The target is an OmpA-like domain-containing protein from Gammaproteobacteria.

Target sequence: MLKHIFKTACLLLALTTLSASMSLGQLNYKQARMLKQEGFSLTSEGWSLGLPEKLLFGFDQAEIQAHNQQALQQLSSKLLKYKLDKVKIIGHSDNVGDLTYNLKLSGERAENVAQIFMQQGFRPNHLQVIPRGAEQPLVPNTSPENRAMNQRVNVVIVP

Starting minibinder: MTREEILREMKRVYRKIKSRKSDDEDERAVAKWMLMRLRIAIEVLEKNLPLPGSFNLKGLEETGRRYLKGSPYEKPYARGVALLRELRAQQ

Computed backbone of the complex, before any changes:
Amino acid sequence: MLKHIFKTACLLLALTTLSASMSLGQLNYKQARMLKQEGFSLTSEGWSLGLPEKLLFGFDQAEIQAHNQQALQQLSSKLLKYKLDKVKIIGHSDNVGDLTYNLKLSGERAENVAQIFMQQGFRPNHLQVIPRGAEQPLVPNTSPENRAMNQRVNVVIVP
Amino acid sequence: MTREEILREMKRVYRKIKSRKSDDEDERAVAKWMLMRLRIAIEVLEKNLPLPGSFNLKGLEETGRRYLKGSPYEKPYARGVALLRELRAQQ
């Protein structure tokens, strides 16, 4: 009798701890708090930070502006300090223009962000660079404002 | 080089990199990055699309020097960078 009650209590405790882990996106509390402070949000893809294109790049360019390079260096170093050494870097575009061109530019932008992460100590094998072009719009491409929101690079934590 | 010659060489370099093997995970990851860039450049050239923007050729060169020295990928990767530089110069 008592042994069955103990086994049931242990199972229920395990279920509650698993549920808490899932709400933190498989990260511990210190990691999740740091990510929230850095502007990450928990999404269906995991902890993600959206980096708007117009803040990072010149028009139709993949090269990162100098002041933004320093900010990305600081972010990547902080991620490493918290043992978050694996990320996906996903390039997105709006739906205007040629699909091949959009895919090329989104990939190049993601690669340039990844190169900054490598310079700070991320291993190449721990960085997934993913060109998505216009395949995954954040919002409908129905206005200039919405299209600007779709032009972004996402940094997604891989636990 | 003509655009046709660049395209032919990019396809040759792509096949060379894709066919080579390494036990080093970082070497394979960096090689995969070059494969992705070459595949996109090949498609742009085949579709005769405009080639706007800039490549981070300095970053690509540094990455190859840092991670691919002495690897099976070193020479074909360096050739890939040279072809991307040639492509930019024709814009």

All structures here are computed models, and every binding outcome is predicted from them rather than measured.

## Step 1: E25D

Binder E25, on helix 2, forms a salt bridge with target R123 and a hydrogen bond with target N125. With E25D in place, predicted binding is about the same as for the starting design, which remains the parent sequence. The shorter aspartate still touches N125 but loses both polar interactions, suggesting that they contribute little.

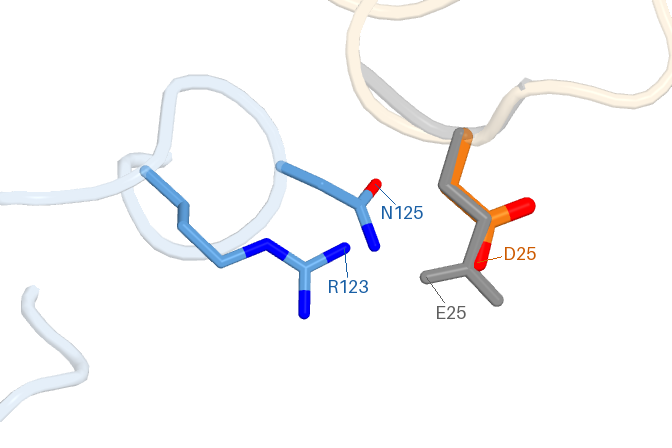
E25D beside target R123 and N125, with the old side chain gray, the new one orange and target residues blue. Dashes in these pictures mark polar contacts in a single prediction; only those that persist from model to model count as bonds in the text.

## Step 2: R37K and R39D

On helix 2, binder R37 pairs with target E108 and E111, while R39 has no lasting contact. The R37K/R39D variant shows greatly increased predicted affinity and becomes the parent sequence. K37 keeps both salt bridges, and D39 adds one to target K104. Placing an acid beside that lysine plausibly explains the gain, although neither substitution is tested alone.

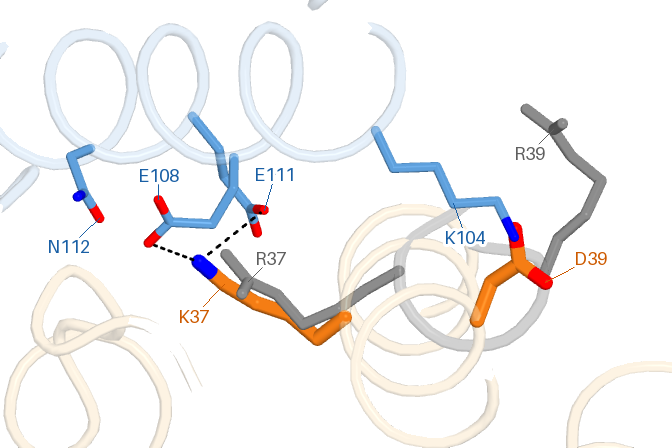
R37K and R39D with target K104, E108, E111 and N112.

## Step 3: K47A and R66A

Binder K47, on helix 2, now forms a salt bridge with target D98, and R66, on helix 3, grazes target M118 and Q119. Changing both to alanine seems to hurt predicted binding, so the parent sequence stays. Neither alanine holds a contact. The lost charge pair is a likely cause, though R66 may also matter.

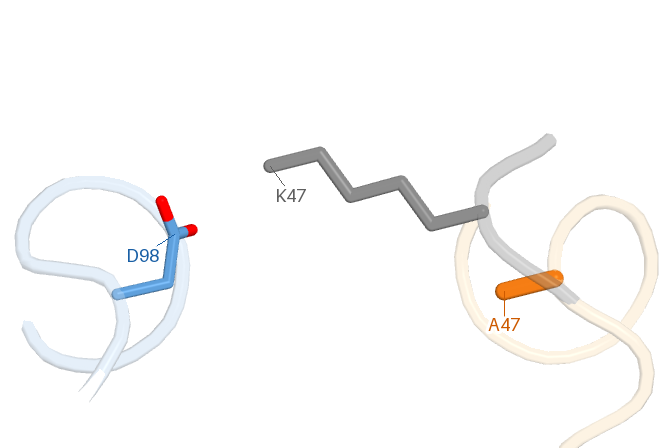
K47A with target D98.

## Step 4: D26M and F55Y

Consider D26M with F55Y. Binder D26, on helix 2, pairs with target R123, touches P124 and hydrogen-bonds to the N125 backbone, while binder loop residue F55 contacts target E108. Relative to the parent sequence, predicted affinity is sharply lowered, and the pair is dropped. The variant cannot be placed reliably on the target, so its contacts are unknown. Methionine cannot reproduce aspartate's polar interactions, which may account for part of the loss.

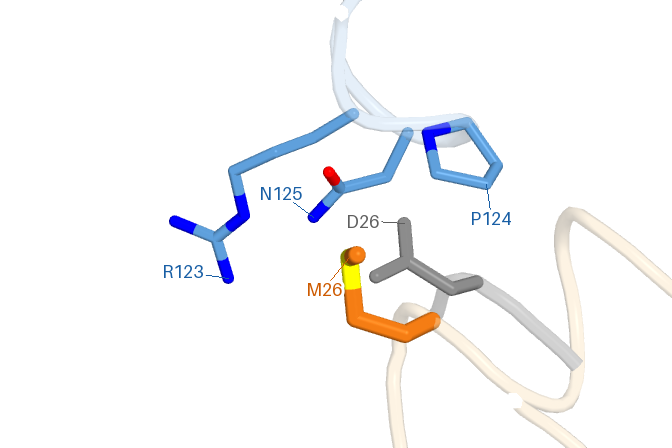
D26M with target R123, P124 and N125.

## Step 5: I40Q and K47N

Binder I40, on helix 2, rests against target K104 and E108, and K47 pairs with target D98. If I40Q and K47N are introduced, the target is predicted to find the binder a much looser partner, so neither is kept. No dependable bound arrangement emerges. Glutamine may suit the hydrocarbon stems of K104 and E108 poorly, and asparagine offers D98 no positive charge.

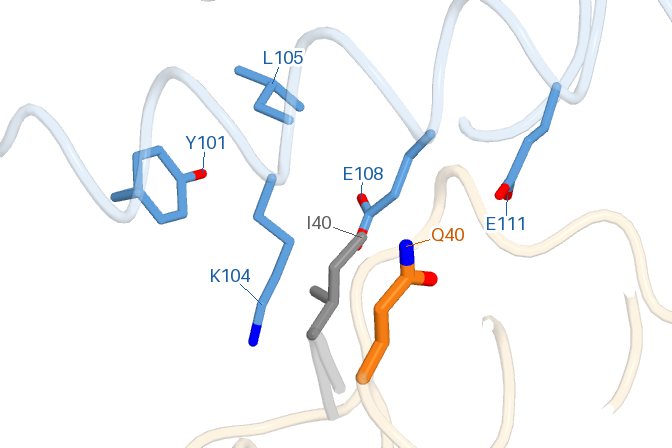
I40Q with target Y101, K104, L105, E108 and E111.

## Step 6: I40V and V44A

Binder I40 lies against target K104 and E108, and V44, one helical turn along, meets target Y101. With I40V and V44A in place, predicted binding is stronger, and this becomes the parent sequence. V40 keeps both neighbours and adds Y101, which A44 still touches. Smaller nonpolar side chains may let the helix settle more snugly, though the credit belongs to the pair.

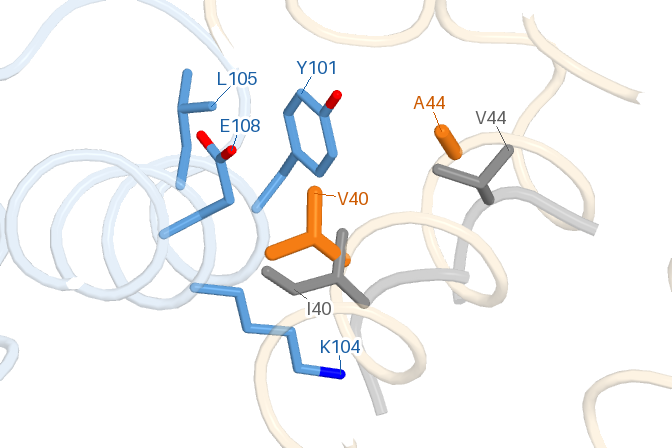
I40V and V44A with target Y101, K104, L105 and E108.

## Step 7: W33M

Binder W33, on helix 2, spreads across target E111, A114, Q115, M118, P124, L127 and V129. The W33M variant has increased predicted affinity and is carried forward. Of those neighbours, M33 retains only E111 and M118, so the contacts do not explain the gain. Perhaps flexible methionine fits this largely nonpolar patch more easily than a rigid indole ring.

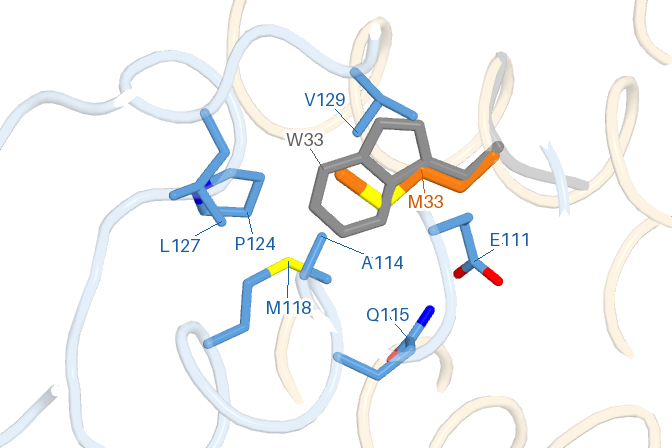
W33M with target E111, A114, Q115, M118, P124, L127 and V129.

## Step 8: M33Q and A44L

Binder M33 touches target E111 and M118, while A44 only brushes target Y101. The M33Q/A44L change seems to hurt predicted binding badly and is discarded. Q33 keeps just M118, L44 meets target K104, and binder M36 loses target G107 and V129. Added polarity at 33, added bulk at 44 or both could be unseating the helix.

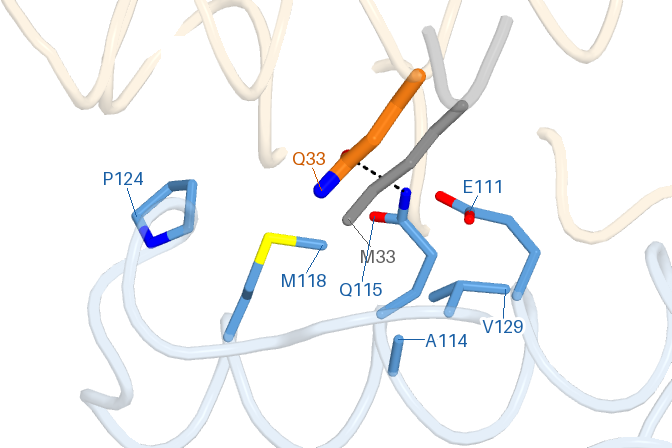
M33Q with target E111, A114, Q115, M118, P124 and V129.

## Step 9: L49R and R66E

Consider L49R with R66E. Binder loop residue L49 sits against target D98 and Y101, and R66 now hydrogen-bonds to the backbone of target M118. Predicted affinity falls far below that of the parent sequence, which stands. R49 keeps Y101 but forms no salt bridge with D98, E66 disengages, and binder V40 loses target Y101 and L105. Disturbed packing and the missing hydrogen bond are both plausible causes.

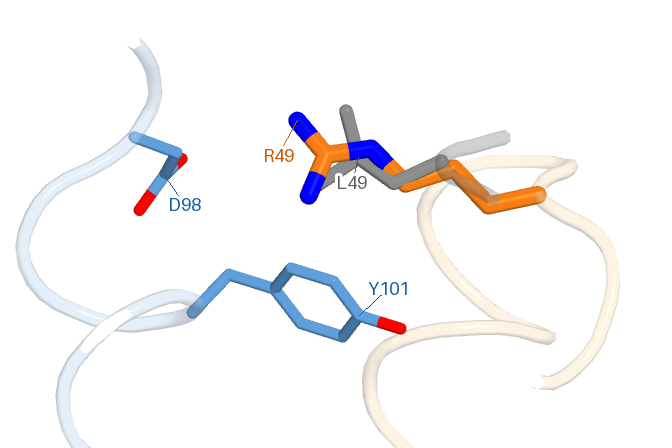
L49R with target D98 and Y101.

## Step 10: K47E

Binder K47 lies against target D98 in a salt bridge. If K47E is built in, the binder is expected to be a far looser partner, so lysine stays. E47 makes no steady contact with the target. This single substitution isolates position 47, where charge reversal probably turns attraction to D98 into repulsion.

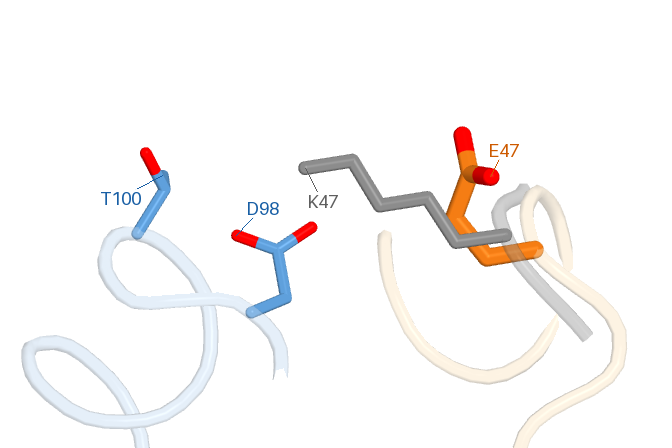
K47E with target D98 and T100.

## Step 11: A29S

Binder A29, on helix 2, touches target P124. With A29S in place, modelled binding is about the same, and the parent sequence is retained. Serine makes the same contact, so this site appears to tolerate a small hydroxyl group without benefiting from it.

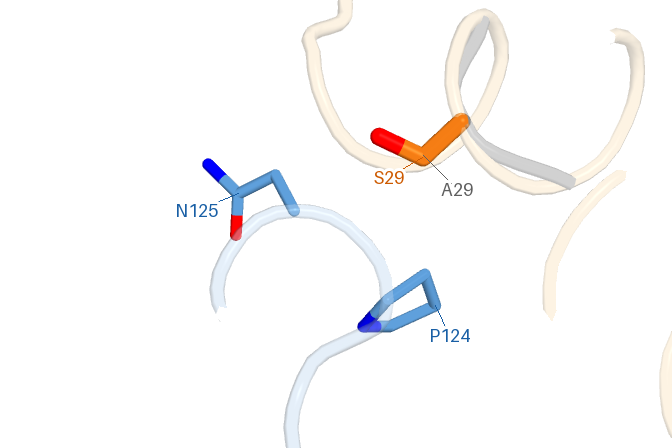
A29S with target P124 and N125.

## Step 12: E62D

Binder E62, on helix 3, only skims target Q119. The E62D variant roughly matches the parent sequence in predicted affinity and is not adopted. D62 has no persistent contact, which suggests that the original one is marginal.

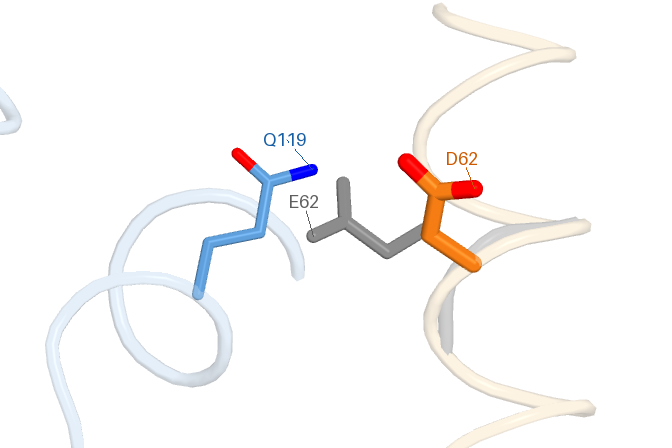
E62D with target Q119.

## Step 13: K37A and R66F

Binder K37 bridges target E108 and E111 and hydrogen-bonds to N112, while R66 bonds to the target's M118 backbone. The K37A/R66F change seems to damage predicted binding severely and is rejected. The modelled complex is too uncertain to assign contacts. Removing the positive charge between two target acids is probably costly, but R66F may contribute too.

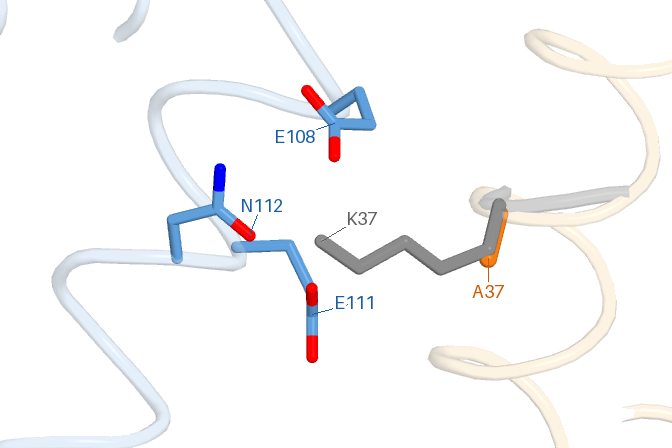
K37A, laid onto the earlier design's pose, with target E108, E111 and N112.

## Step 14: E43K and P50E

Consider E43K with P50E. Binder E43, on helix 2, touches target Y101 and pairs with K104, but also sits near the like-charged D98. Binder loop residue P50 makes a backbone hydrogen bond to target Y101. Predicted affinity is greatly lowered, leaving the parent sequence in place. K43 still touches Y101 and K104 without the salt bridge, and E50 merely grazes Y101. The lost polar interactions may outweigh any relief of repulsion from D98.

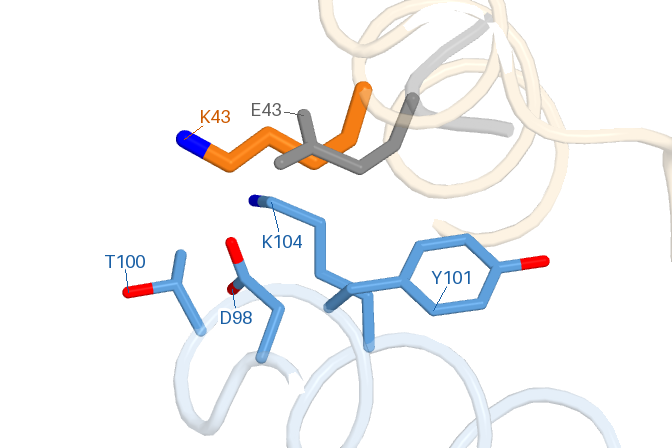
E43K with target D98, T100, Y101 and K104.

## Step 15: L49Q and Y67W

Binder L49 leans on target D98 and Y101, and Y67, on helix 3, on target P124. If L49Q and Y67W are introduced, the predicted result is a much looser partner, and both are set aside. W67 adds contact with target R123, but Q49 disengages, binder V40 loses target Y101 and E108, and binder D39 loses its bridge to target K104. As in step 9, replacing L49 may loosen this end of the interface, although the bulkier W67 could also shift the binder.

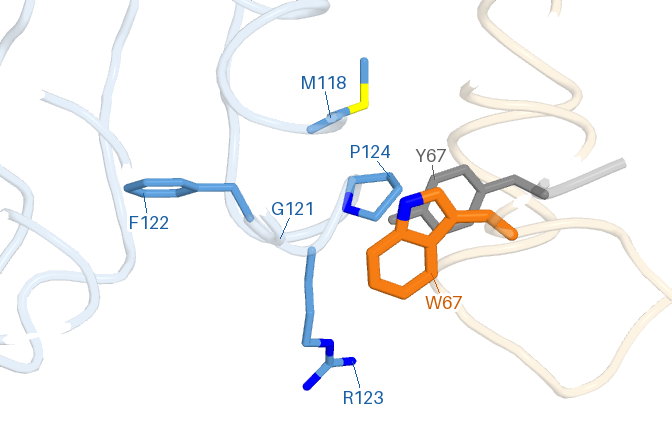
Y67W with target M118, G121, F122, R123 and P124.

## Step 16: E43P and F55L

Binder E43 contacts target Y101 and pairs with K104, while F55 now only brushes target E108 and N112. With E43P and F55L in place, predicted binding is weaker, so the parent sequence stays. L55 makes the same faint contacts, but P43 keeps only Y101, and binder D39 also loses its salt bridge to K104. Those lost charge pairs and proline's tendency to distort helices are plausible causes, though F55L cannot be excluded.

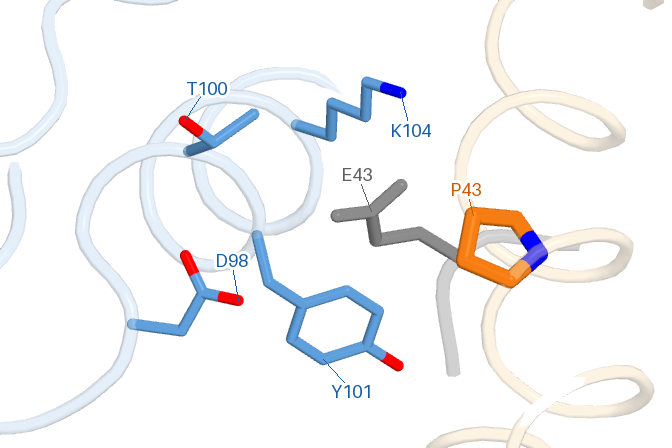
E43P with target D98, T100, Y101 and K104.

## Step 17: M36L

Binder M36, on helix 2, reaches target G107, V129 and P131. The M36L variant has increased predicted affinity and becomes the parent sequence. L36 keeps V129 and exchanges the other two for target E111. The contacts alone give no clear reason, but the less flexible leucine may fit better between the target's helix and strand.

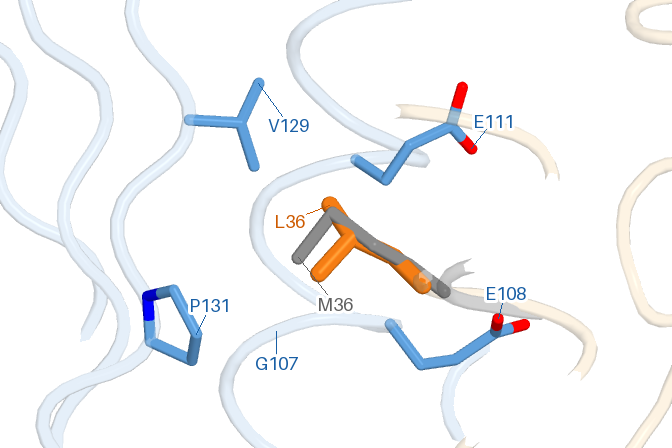
M36L with target G107, E108, E111, V129 and P131.

## What the predictions favor

The best design carries W33M, M36L, R37K, R39D, I40V and V44A. It is predicted to bind far better than the starting design, and its interface is modelled with confidence.

Final sequence: MTREEILREMKRVYRKIKSRKSDDEDERAVAKMMLLKLDVAIEALEKNLPLPGSFNLKGLEETGRRYLKGSPYEKPYARGVALLRELRAQQ

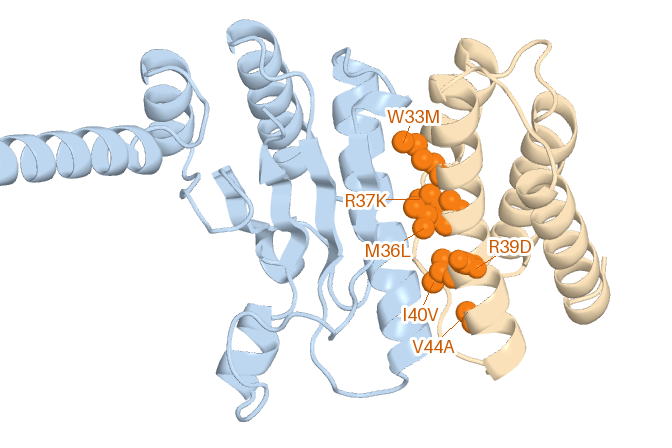
The final complex, with the target pale blue, the binder pale orange and the side chains that differ from the start as orange spheres.

The predictions favor a binder whose helix 2 complements the target's charges. That means lysine at 37 for target E108 and E111, lysine at 47 for target D98, acids at 39 and 43 around target K104, and aspartate at 26 for target R123 and the N125 backbone. The evidence is most direct for K47, since the others are only changed as part of a pair.

Between these charges, nonpolar side chains of modest size fare best. On the binder, these are methionine at 33 against target M118, leucine at 36 against target V129, and valine at 40 with alanine at 44 near target Y101, supported by leucine at 49 in the loop. More contact is not always better, as tryptophan at 33 shows.

Conservative substitutions at binder positions 25, 29 and 62 make little predicted difference. The clearest thing to avoid is an acid at 47. The paired substitutions also argue against removing the charges at 26, 37 or 43, placing polar residues at 33, 40 or 49, adding bulk at 44, or putting proline within the binding helix.